Biochemist: An arginine stands out at this site on the target, on a loop close to an aspartate and an isoleucine. The protein is GrpE from Chloroflexota, and the binder is a nanobody, numbered sequentially rather than by an antibody scheme.

The target sequence is: MSEEMDKDSIGETPSEDQIADPNCLSDDEETTLSQETFEEALREKEQFRSIAQRAQADLVNYRQRASQELEESRRTVQFGILSRFLGVADDLSRAIDNLPDDADETWIQGISLVARNLSNSLEIEGVQRIEAIGEQFDPYQHEAIMYEERCEEEGTIVSVIQDGYKLNDRILRPARVVVAQAKNLQEEQIDPEKQIDPEKQIDPEKQEDEQEEN

The starting nanobody is: QVQLVESGGGMVQPGGSLRLSCAASGFLFIKYVMAWVRRAPGKGPEWVSTIGQLEWNLYYADSVKGRFTISRDNAKNTLYLQMNSLKPEDTALYYCARSAVKRHTTNLLLYDYWGQGTQVTVSS

Predicted starting complex, target first:
């Protein structure tokens, strides 16, 4: 937009300030022509002002769209990169799960520090763990792996097999969960204190494969 | 031999704070999901919180969320529960428990070793 800074953008002298040869025109004709030329200039001024206003609005709209597209592109790249680092977190967990019982304590402390640093880095980037236990199952955020008979409301998440993560409002990975299934009203609630003797131990492999029943 | 020994219980006024500790021995602590479970007088056991092998894998019961913080020190084989803004309904015997499975669960039968518990009493 170029501003023509003629503070007297309207002719300062009336159209009667004409350059016309006195031999060619009468006073009445010169006045009429000068007035028509002035009115045409005003119409052109309004035309160019309207065009300039539209061009300015279009530029503002273009800048807003470009800014939105750039932000969406940044989020897409961020999402892809952070999704790959969740695989690294899984690999760390798997490495810990496979440690022999006599593993070097110093080495274990080192791996734990790496895991803490990874968690902190993900949190700084905006990655949040999906809070699953106690929530109702939602297929957008969760993947049901198995069901357990429980006294909780049917559809309540009672266990998390693999943590899920989100970046802002977008799911990086759903949580893989165990969901409560309605329990028969004839079954009594288990009293864990009566069944859990500090001197006695339960076979974990057997308990994991079976639903609890009284 | 697996042992879990809780400590740090006591009497506090409402709004007070306590920090529970659980000393673990006889197993490779870092491999296990660990939990705090409490038993209020006249009530059954209630799952309170779990922490995974990776310190960032934490879950809390709704009744304690925002007030309690579970943590672990794998170098010292110690599980912690920082309890803030304590209420009378938090009065219970608090147990440290080791999960038999590699997942967070509220199913108390999937915890294979338990401590003796430490008493927490919140009263005026």
């Amino acid at each position: 937009m170029s501003e023509e800074m003629d503070k007297d953008s309207i002719g300062e002298t009336p159209s009667e300030d004409q350059i016309a040869d006195p031999n060619c025109l009468s006073d009445d004709e010169e006045t009429t022509l000068s007035q028509e030329t002035f009115e045409e200039a005003l119409r052109e001024k309004e035309q160019f002002r309207s065009i300039a206003q539209r061009a300015q609005a279009d530029l503002v709209n273009y800048r807003q769209r470009a800014s939105q597209e750039l932000e969406e592109s940044r989020r897409t790249v961020q999402f892809g990169i952070l999704s790959r680092f969740l695989g690294v977190a899984d690999d760390l967990s798997r490495a810990i799960d496979n440690l022999p019982d006599d593993a070097d304590e110093t080495w274990i402390q080192g791996i734990s520090l790496v895991a803490r640093n990874l968690s902190n880095s993900l949190e700084i980037e905006g990655v949040q763990r999906i809070e699953a236990i106690g929530e109702q199952f939602d297929p957008y955020q969760h993947e049901a792996i198995m069901y357990e008979e429980r006294c909780e409301e049917e559809g309540t998440i009672v266990s998390v097999i693999q943590d899920g993560y989100k970046l802002n409002d977008r799911i990086l990975r759903p949580a893989r969960v165990v969901v409560a299934q309605a329990k028969n009203l004839q079954e009594e609630q288990i009293d864990p204190e009566k069944q859990i003797d500090p001197e006695k131990q339960i076979d974990p492999e057997k308990q994991e494969d079976e639903q609890e029943e009284n | 031999q697996v042992q879990l020994v809780e400590s740090g219980g006591g009497m506090v006024q409402p709004g007070g704070s306590l920090r529970l500790s659980c000393a673990a021995s006889g197993f490779l602590f870092i491999k296990y999901v660990m939990a705090w479970v409490r038993r209020a007088p006249g009530k059954g056991p209630e799952w309170v919180s779990t922490i995974g092998q990776l310190e960032w894998n934490l879950y809390y019961a709704d009744s304690v969320k925002g007030r309690f913080t579970i943590s672990r020190d794998n170098a010292k084989n110690t599980l912690y529960l920082q309890m803030n803004s304590l209420k009378p309904e938090d009065t219970a015997l608090y147990y440290c428990a080791r999960s038999a499975v590699k997942r967070h669960t509220t199913n108390l039968l999937l915890y294979d070793y338990w401590g003796q518990g430490t008493q927490v009493t919140v009263s005026s």

How do they meet?

Structural biologist: Every structure here is computed, and every verdict on binding is a prediction from a modelled interface, with nothing measured. Your arginine is target Arg129, which lies against the binder's CDR2. CDR1 and part of CDR2 cover a helical region around target Ile96, while CDR3 pairs with the strand at target Val158 to Val160.

Biochemist: Taking that nanobody as the parent, what do the mutations p.Gln53Thr and p.Trp56Phe do?

Structural biologist: In CDR2, Gln53 rests on target Ile96 and hydrogen-bonds to Asp97, while Trp56 contacts target Ala89, Ser119, Leu122 and Tyr165. The candidate ranks far worse. No reliable pose emerges. Threonine may be too short to reach the aspartate, but either mutation could be responsible.

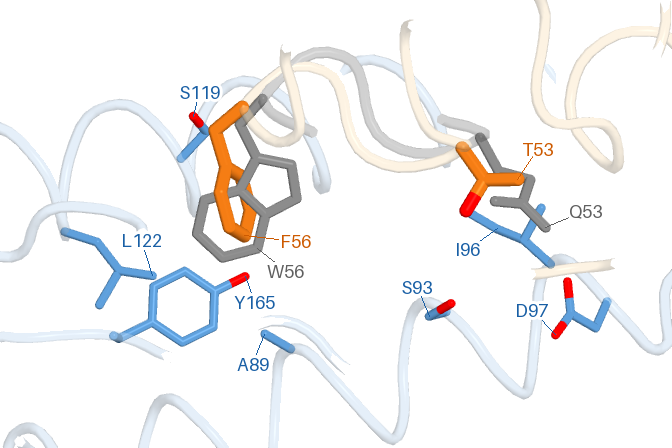
Binder p.Gln53Thr and p.Trp56Phe, with old side chains gray, new ones orange, and target residues including Ile96, Asp97 and Tyr165 blue. Only one of the repeated predictions is pictured each time, with dashes for its possible hydrogen bonds; only those that persist from model to model count as bonds in the text.

Biochemist: What about p.Asn57Glu with p.Tyr111Phe?

Structural biologist: Asn57 in CDR2 grazes target Arg129, Asp163 and Tyr165; Tyr111 in CDR3 has no lasting contact. Predicted affinity is far lower, and the binder cannot be placed with confidence. A new negative charge near target Asp163 is one plausible cause.

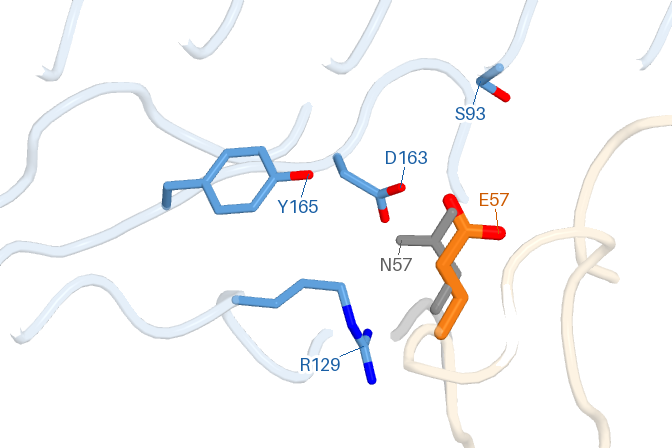
Binder p.Asn57Glu with target Arg129, Asp163 and Tyr165.

Biochemist: And p.Tyr59Arg with p.Thr105Ser?

Structural biologist: Tyr59 in CDR2 hydrogen-bonds to target Arg129, Asp163 and the Ile130 backbone, and lies against Arg129, Glu131, Ile133 and Val160. Thr105 in CDR3 skims target Val158 and Ser159. This pair ranks worse. Binder Arg59 forms a salt bridge with target Asp163 but brings positive charge close to Arg129, which probably outweighs it. Binder Ser105 bonds to the target's Val158 backbone and touches Ser159.

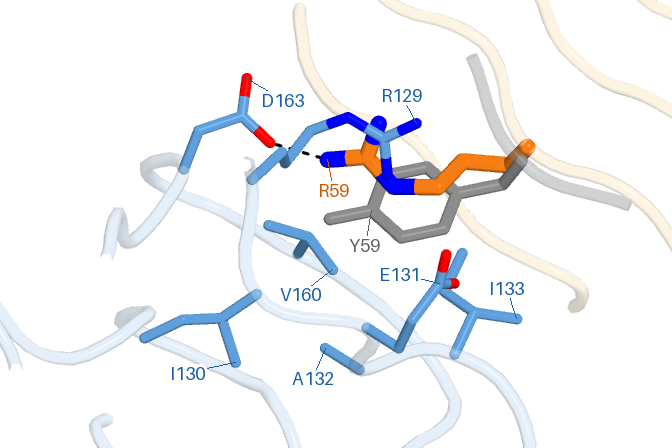
Binder p.Tyr59Arg with target Arg129, Ile133 and Asp163.

Biochemist: How does p.Trp56His with p.Thr106Leu fare?

Structural biologist: Binder Trp56 sits by target Ser119 and Leu122. Thr106 in CDR3 touches target Ile133 and hydrogen-bonds to Arg150 and the Val158 backbone. The ranking is about level, so the parent stays. In a shifted pose, binder His56 bonds to target Ser119 and touches Arg116. Binder Leu106 contacts target Ile133 and Val158, keeping the bond between backbones. New contacts may offset those lost.

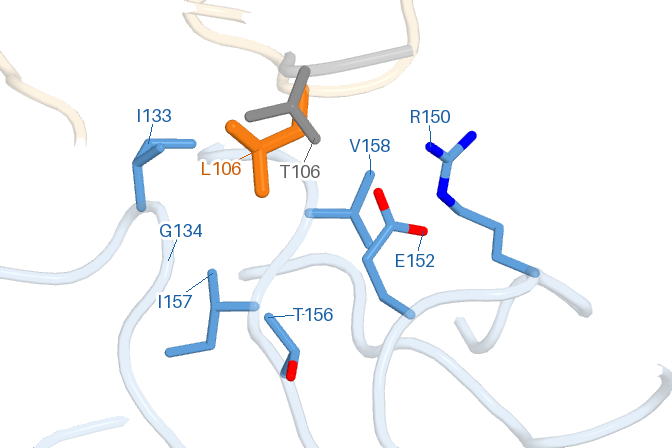
Binder p.Thr106Leu with target Ile133, Arg150 and Val158.

Biochemist: What happens with p.Val101Tyr and p.Tyr111Thr?

Structural biologist: Neither CDR3 residue has a steady partner on the target. The mutations are predicted to impair binding severely, leaving no trustworthy pose. The contacts don't explain this; perhaps these residues support the loop's shape.

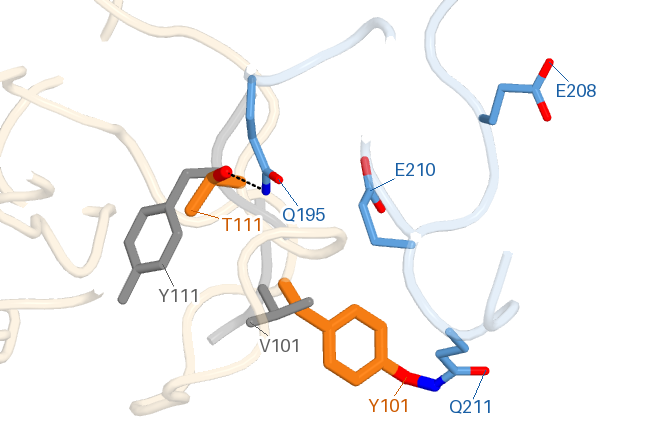
Binder p.Val101Tyr and p.Tyr111Thr with target Gln195, Glu208, Glu210 and Gln211.

Biochemist: And p.Ile30Lys with p.Tyr59Phe?

Structural biologist: Ile30 in CDR1 nestles against target Ile96 and Ile108, and binder Tyr59 bonds to target Arg129 and Asp163. This candidate ranks far worse, with its placement unresolved. Lysine puts a charge on a hydrophobic patch and phenylalanine lacks the hydrogen-bonding hydroxyl, so either could hurt.

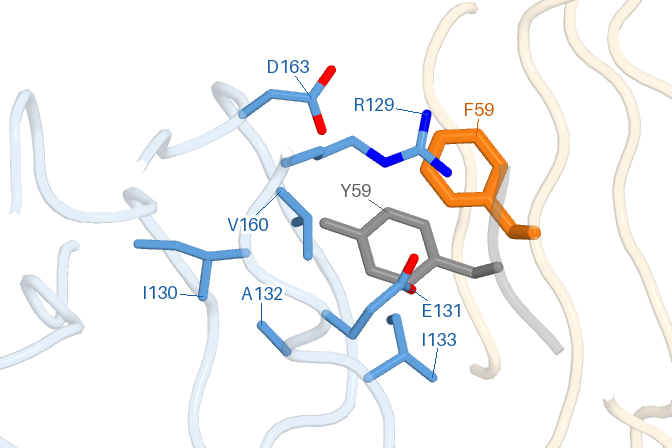
Binder p.Tyr59Phe with target Arg129, Ile133 and Asp163.

Biochemist: What of p.Lys31Phe with p.Trp56Glu?

Structural biologist: Lys31 in CDR1 forms a salt bridge with target Asp101, touches Leu99 and bonds to its backbone. Binder Trp56 covers the patch around target Leu122. Predicted affinity is much lower. There is no dependable pose to inspect, but losing the salt bridge or placing a carboxylate on a partly nonpolar surface could account for it.

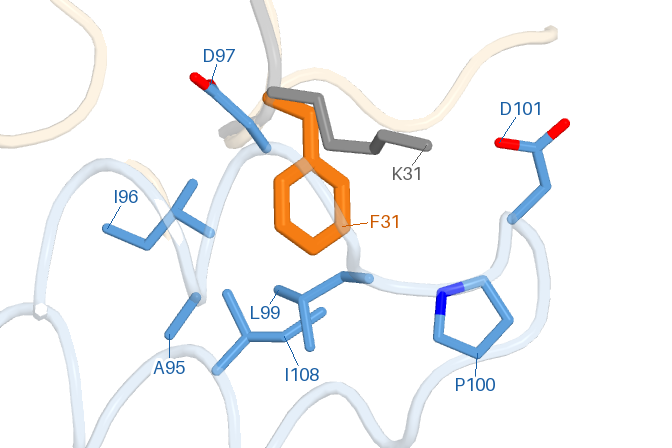
Binder p.Lys31Phe, laid onto the parent's pose, with target Leu99, Pro100 and Asp101.

Biochemist: How about p.Ile30Val with p.Tyr59Leu?

Structural biologist: Again, binder Ile30 meets target Ile96 and Ile108, and binder Tyr59 engages target Arg129 and Asp163. The pair ranks far worse and yields no convincing pose. Leucine's side chain cannot hydrogen-bond, and valine may fill the patch less well; their effects can't be separated.

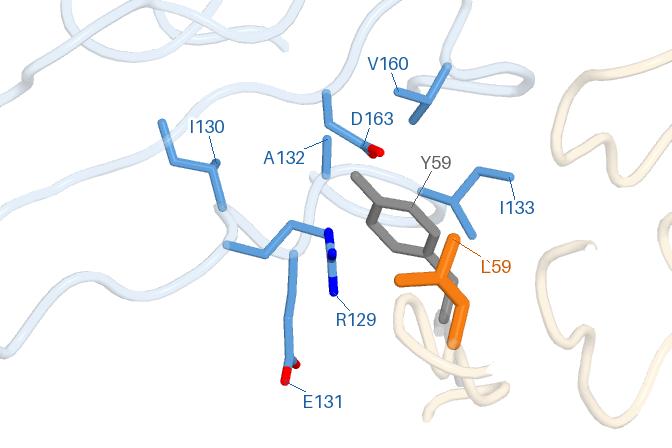
Binder p.Tyr59Leu with target Arg129, Val160 and Asp163.

Biochemist: And p.Leu58Thr with p.Tyr59Asn?

Structural biologist: Leu58 in CDR2 bonds through its backbone to target Arg129, beside the network around binder Tyr59. This candidate ranks better and becomes the parent. Binder Thr58 keeps the backbone bond, while Asn59 bonds to target Arg129 and touches Ile133. Binder Asn57 now bonds to that arginine too, and binder Thr105 to the target's Val158 backbone. Neutral polar groups seem to suit the arginine, though neither mutation can take the credit alone.

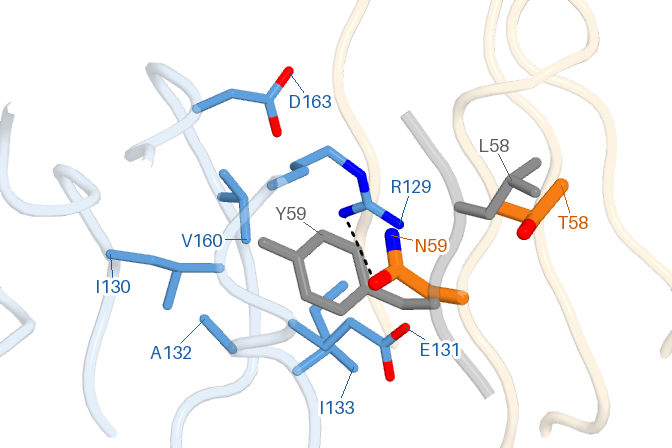
Binder p.Leu58Thr and p.Tyr59Asn with target Arg129, Ile133 and Asp163.

Biochemist: On that parent, what do p.Arg103Asn and p.Leu109Thr do?

Structural biologist: In CDR3, Arg103 bonds to target Ser159 and lies on Val160 and Ile161, while Leu109 touches target Ile196 and Pro198. Predicted affinity is essentially unchanged, and neither is kept. Binder Asn103 retains only target Ile161, and binder Thr109 has no stable contact. Binder Thr105 picks up a bond to target Ser159, possibly compensating.

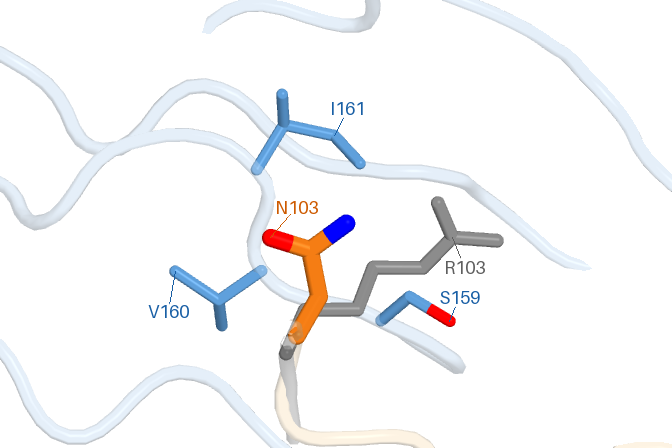
Binder p.Arg103Asn with target Ser159, Val160 and Ile161.

Biochemist: What about p.Asn57Ser with p.Asn59Tyr?

Structural biologist: Both binder asparagines bond to target Arg129; Asn57 also bonds to target Asp163, and Asn59 touches target Ile133. The pair is predicted to improve binding and is carried forward. The pose shifts, with binder Ser57 bonding to target Asp163. The restored Tyr59 bonds to target Arg129 and Asp163 and spreads across Ala132, Ile133 and Val160. Its ring probably adds packing that asparagine cannot supply, although serine may contribute too.

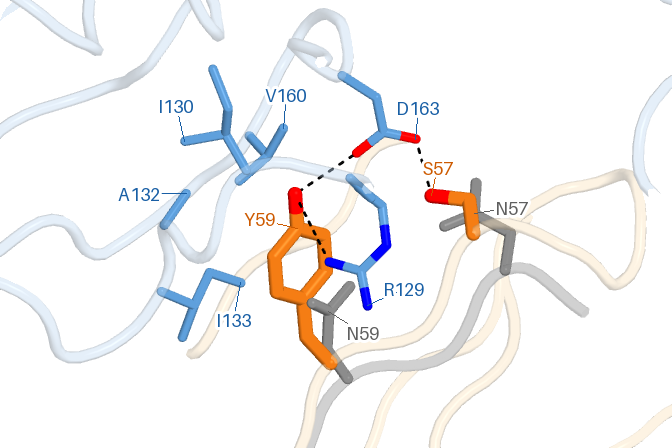
Binder p.Asn57Ser and p.Asn59Tyr with target Arg129, Ile133, Val160 and Asp163.

Biochemist: And p.Arg103Leu with p.Leu108Phe?

Structural biologist: Binder Arg103 now bonds to target Ser159 and touches Ile161; Leu108 in CDR3 has no regular partner. The candidate ranks about the same, so the parent stands. Binder Leu103 keeps the contact with target Ile161, binder Phe108 stays unengaged, and binder Thr105 again bonds to target Ser159. The charge at position 103 appears dispensable.

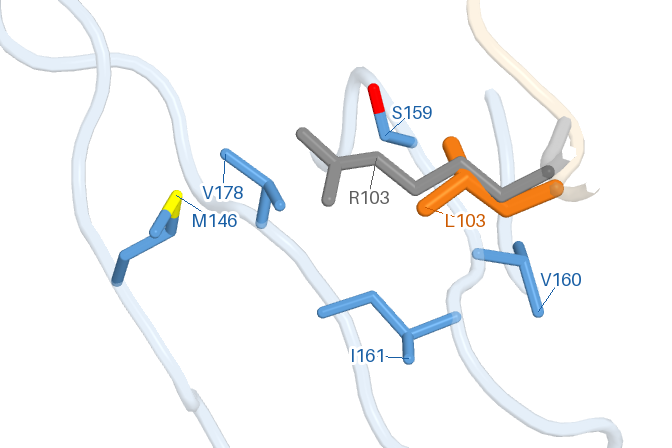
Binder p.Arg103Leu with target Ser159, Val160 and Ile161.

Biochemist: How does p.Arg103Tyr with p.Leu109Gly fare?

Structural biologist: Binder Arg103 has those same contacts, and binder Leu109 leans on target Ile190 in this parent. Predicted affinity is higher, making this the new parent. Binder Tyr103 lies along target Ser159, Val160 and Ile161, while binder Gly109 just brushes target Gln195. Binder Leu28 regains target Ile108, and binder Thr105 bonds to target Ser159. A flat ring may cover the strand better than arginine, asparagine or leucine, though this candidate doesn't isolate it.

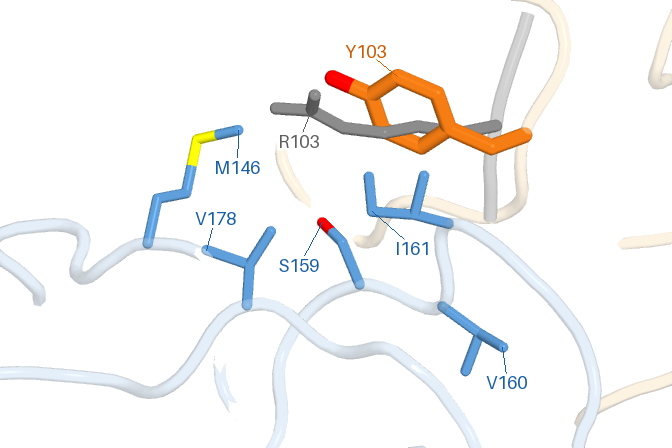
Binder p.Arg103Tyr with target Ser159, Val160 and Ile161.

Biochemist: What happens with p.Tyr103Phe and p.Tyr113Phe?

Structural biologist: Binder Tyr103 covers that strand, and Tyr113 in CDR3 makes no consistent contact. The ranking hardly moves, and the parent is retained. Despite a shifted pose, binder Phe103 touches the same residues and Phe113 remains free of the target, suggesting that neither hydroxyl matters much.

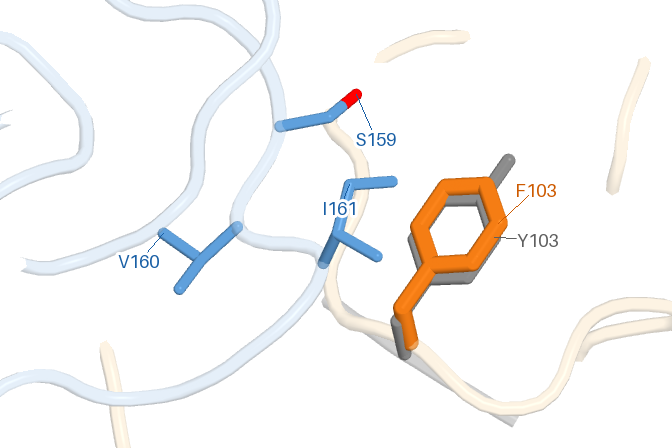
Binder p.Tyr103Phe with target Ser159, Val160 and Ile161.

Biochemist: And p.Tyr59Arg with p.Tyr113Thr?

Structural biologist: Binder Tyr59 links target Arg129 and Asp163 and covers Ala132, Ile133 and Val160; binder Tyr113 has no steady partner. This ranks far worse. Binder Arg59 again pairs with target Asp163 while sitting close to Arg129, and binder Thr113 gains no contact. The pose moves, and binder Ser57 and Thr58 lose their hydrogen bonds to the target. Charge repulsion would fit both candidates carrying this arginine.

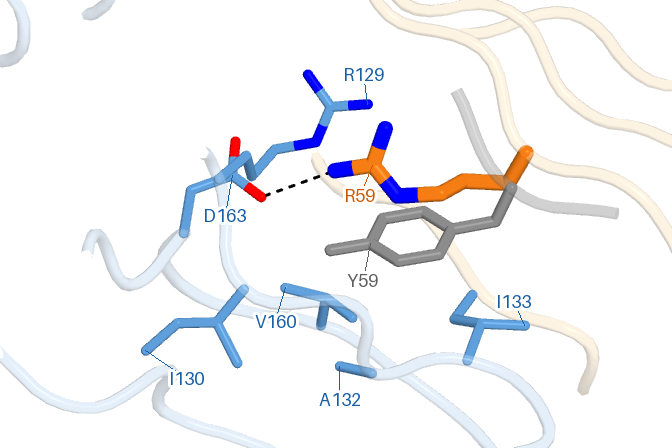
Binder p.Tyr59Arg with target Arg129, Val160 and Asp163.

Biochemist: What of p.Asp112Leu with p.Tyr113His?

Structural biologist: Neither CDR3 residue holds on to the target. Predicted binding is about the same, so the parent stays. The pose shifts, but neither replacement finds a partner, which probably explains the indifference.

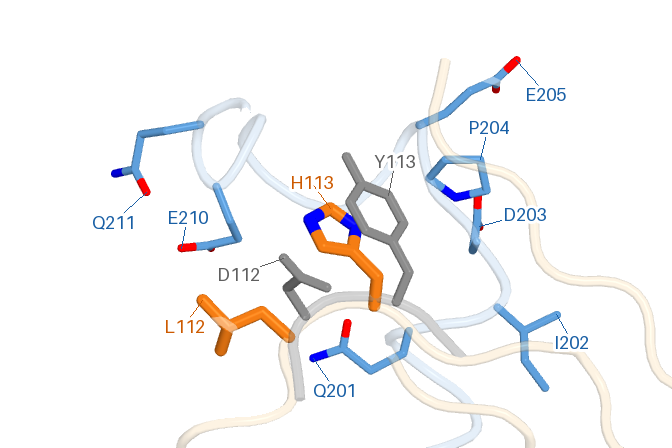
Binder p.Asp112Leu and p.Tyr113His with target Gln201, Ile202 and Pro204.

Biochemist: And p.Gly109Thr with p.Asp112Leu?

Structural biologist: Binder Gly109 only grazes target Gln195, and binder Asp112 has no firm contact. The candidate ranks roughly level and isn't adopted. Neither new side chain engages the target, although in the shifted pose binder Trp56 bonds to target Tyr165 and binder Tyr59 touches target Glu131. Both mutated positions seem peripheral.

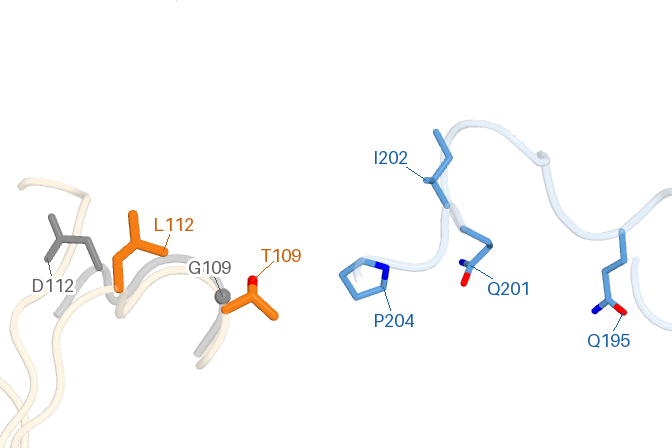
Binder p.Gly109Thr and p.Asp112Leu with target Gln195, Gln201, Ile202 and Pro204.

Biochemist: Which design comes out best overall?

Structural biologist: The current parent, carrying p.Asn57Ser, p.Leu58Thr, p.Arg103Tyr and p.Leu109Gly, with tyrosine back at position 59. It ranks far better than the start, and its interface is confidently predicted.

Its sequence is: QVQLVESGGGMVQPGGSLRLSCAASGFLFIKYVMAWVRRAPGKGPEWVSTIGQLEWSTYYADSVKGRFTISRDNAKNTLYLQMNSLKPEDTALYYCARSAVKYHTTNLGLYDYWGQGTQVTVSS

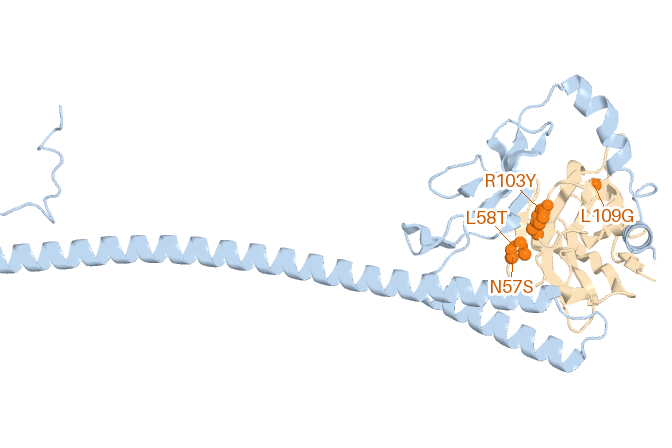
The whole final complex, with the target pale blue, the binder pale orange, and side chains that differ from the start as orange spheres.

Biochemist: So what does this target want from a binder?

Structural biologist: The predictions favor neutral hydrogen-bonding partners around target Arg129 and Asp163. That means tyrosine at binder position 59, with asparagine also workable, beside Ser57 and Thr58. Along target Val158 to Ile161, they favor an aromatic ring at binder position 103, either tyrosine or phenylalanine, with backbone pairing from binder His104 and Thr106.

On the helical side, the best design keeps hydrophobic Leu28, Ile30 and Leu54 against the patch at target Ile96 and Ile108. Binder Lys31, Gln53 and Glu55 meet target Asp101, Asp97 and Arg116, respectively. Binder position 56 holds tryptophan, with histidine tolerated in one pairing, while positions 108, 109 and 112 look permissive.

The predictions disfavor arginine at binder position 59. More tentatively, because the mutations come in pairs, they argue against purely nonpolar side chains there, acidic ones at 57 or 56, and replacing binder Ile30, Lys31 or Gln53. They also favor leaving binder Val101 and Tyr111 alone, since a residue with no steady target contact may still matter.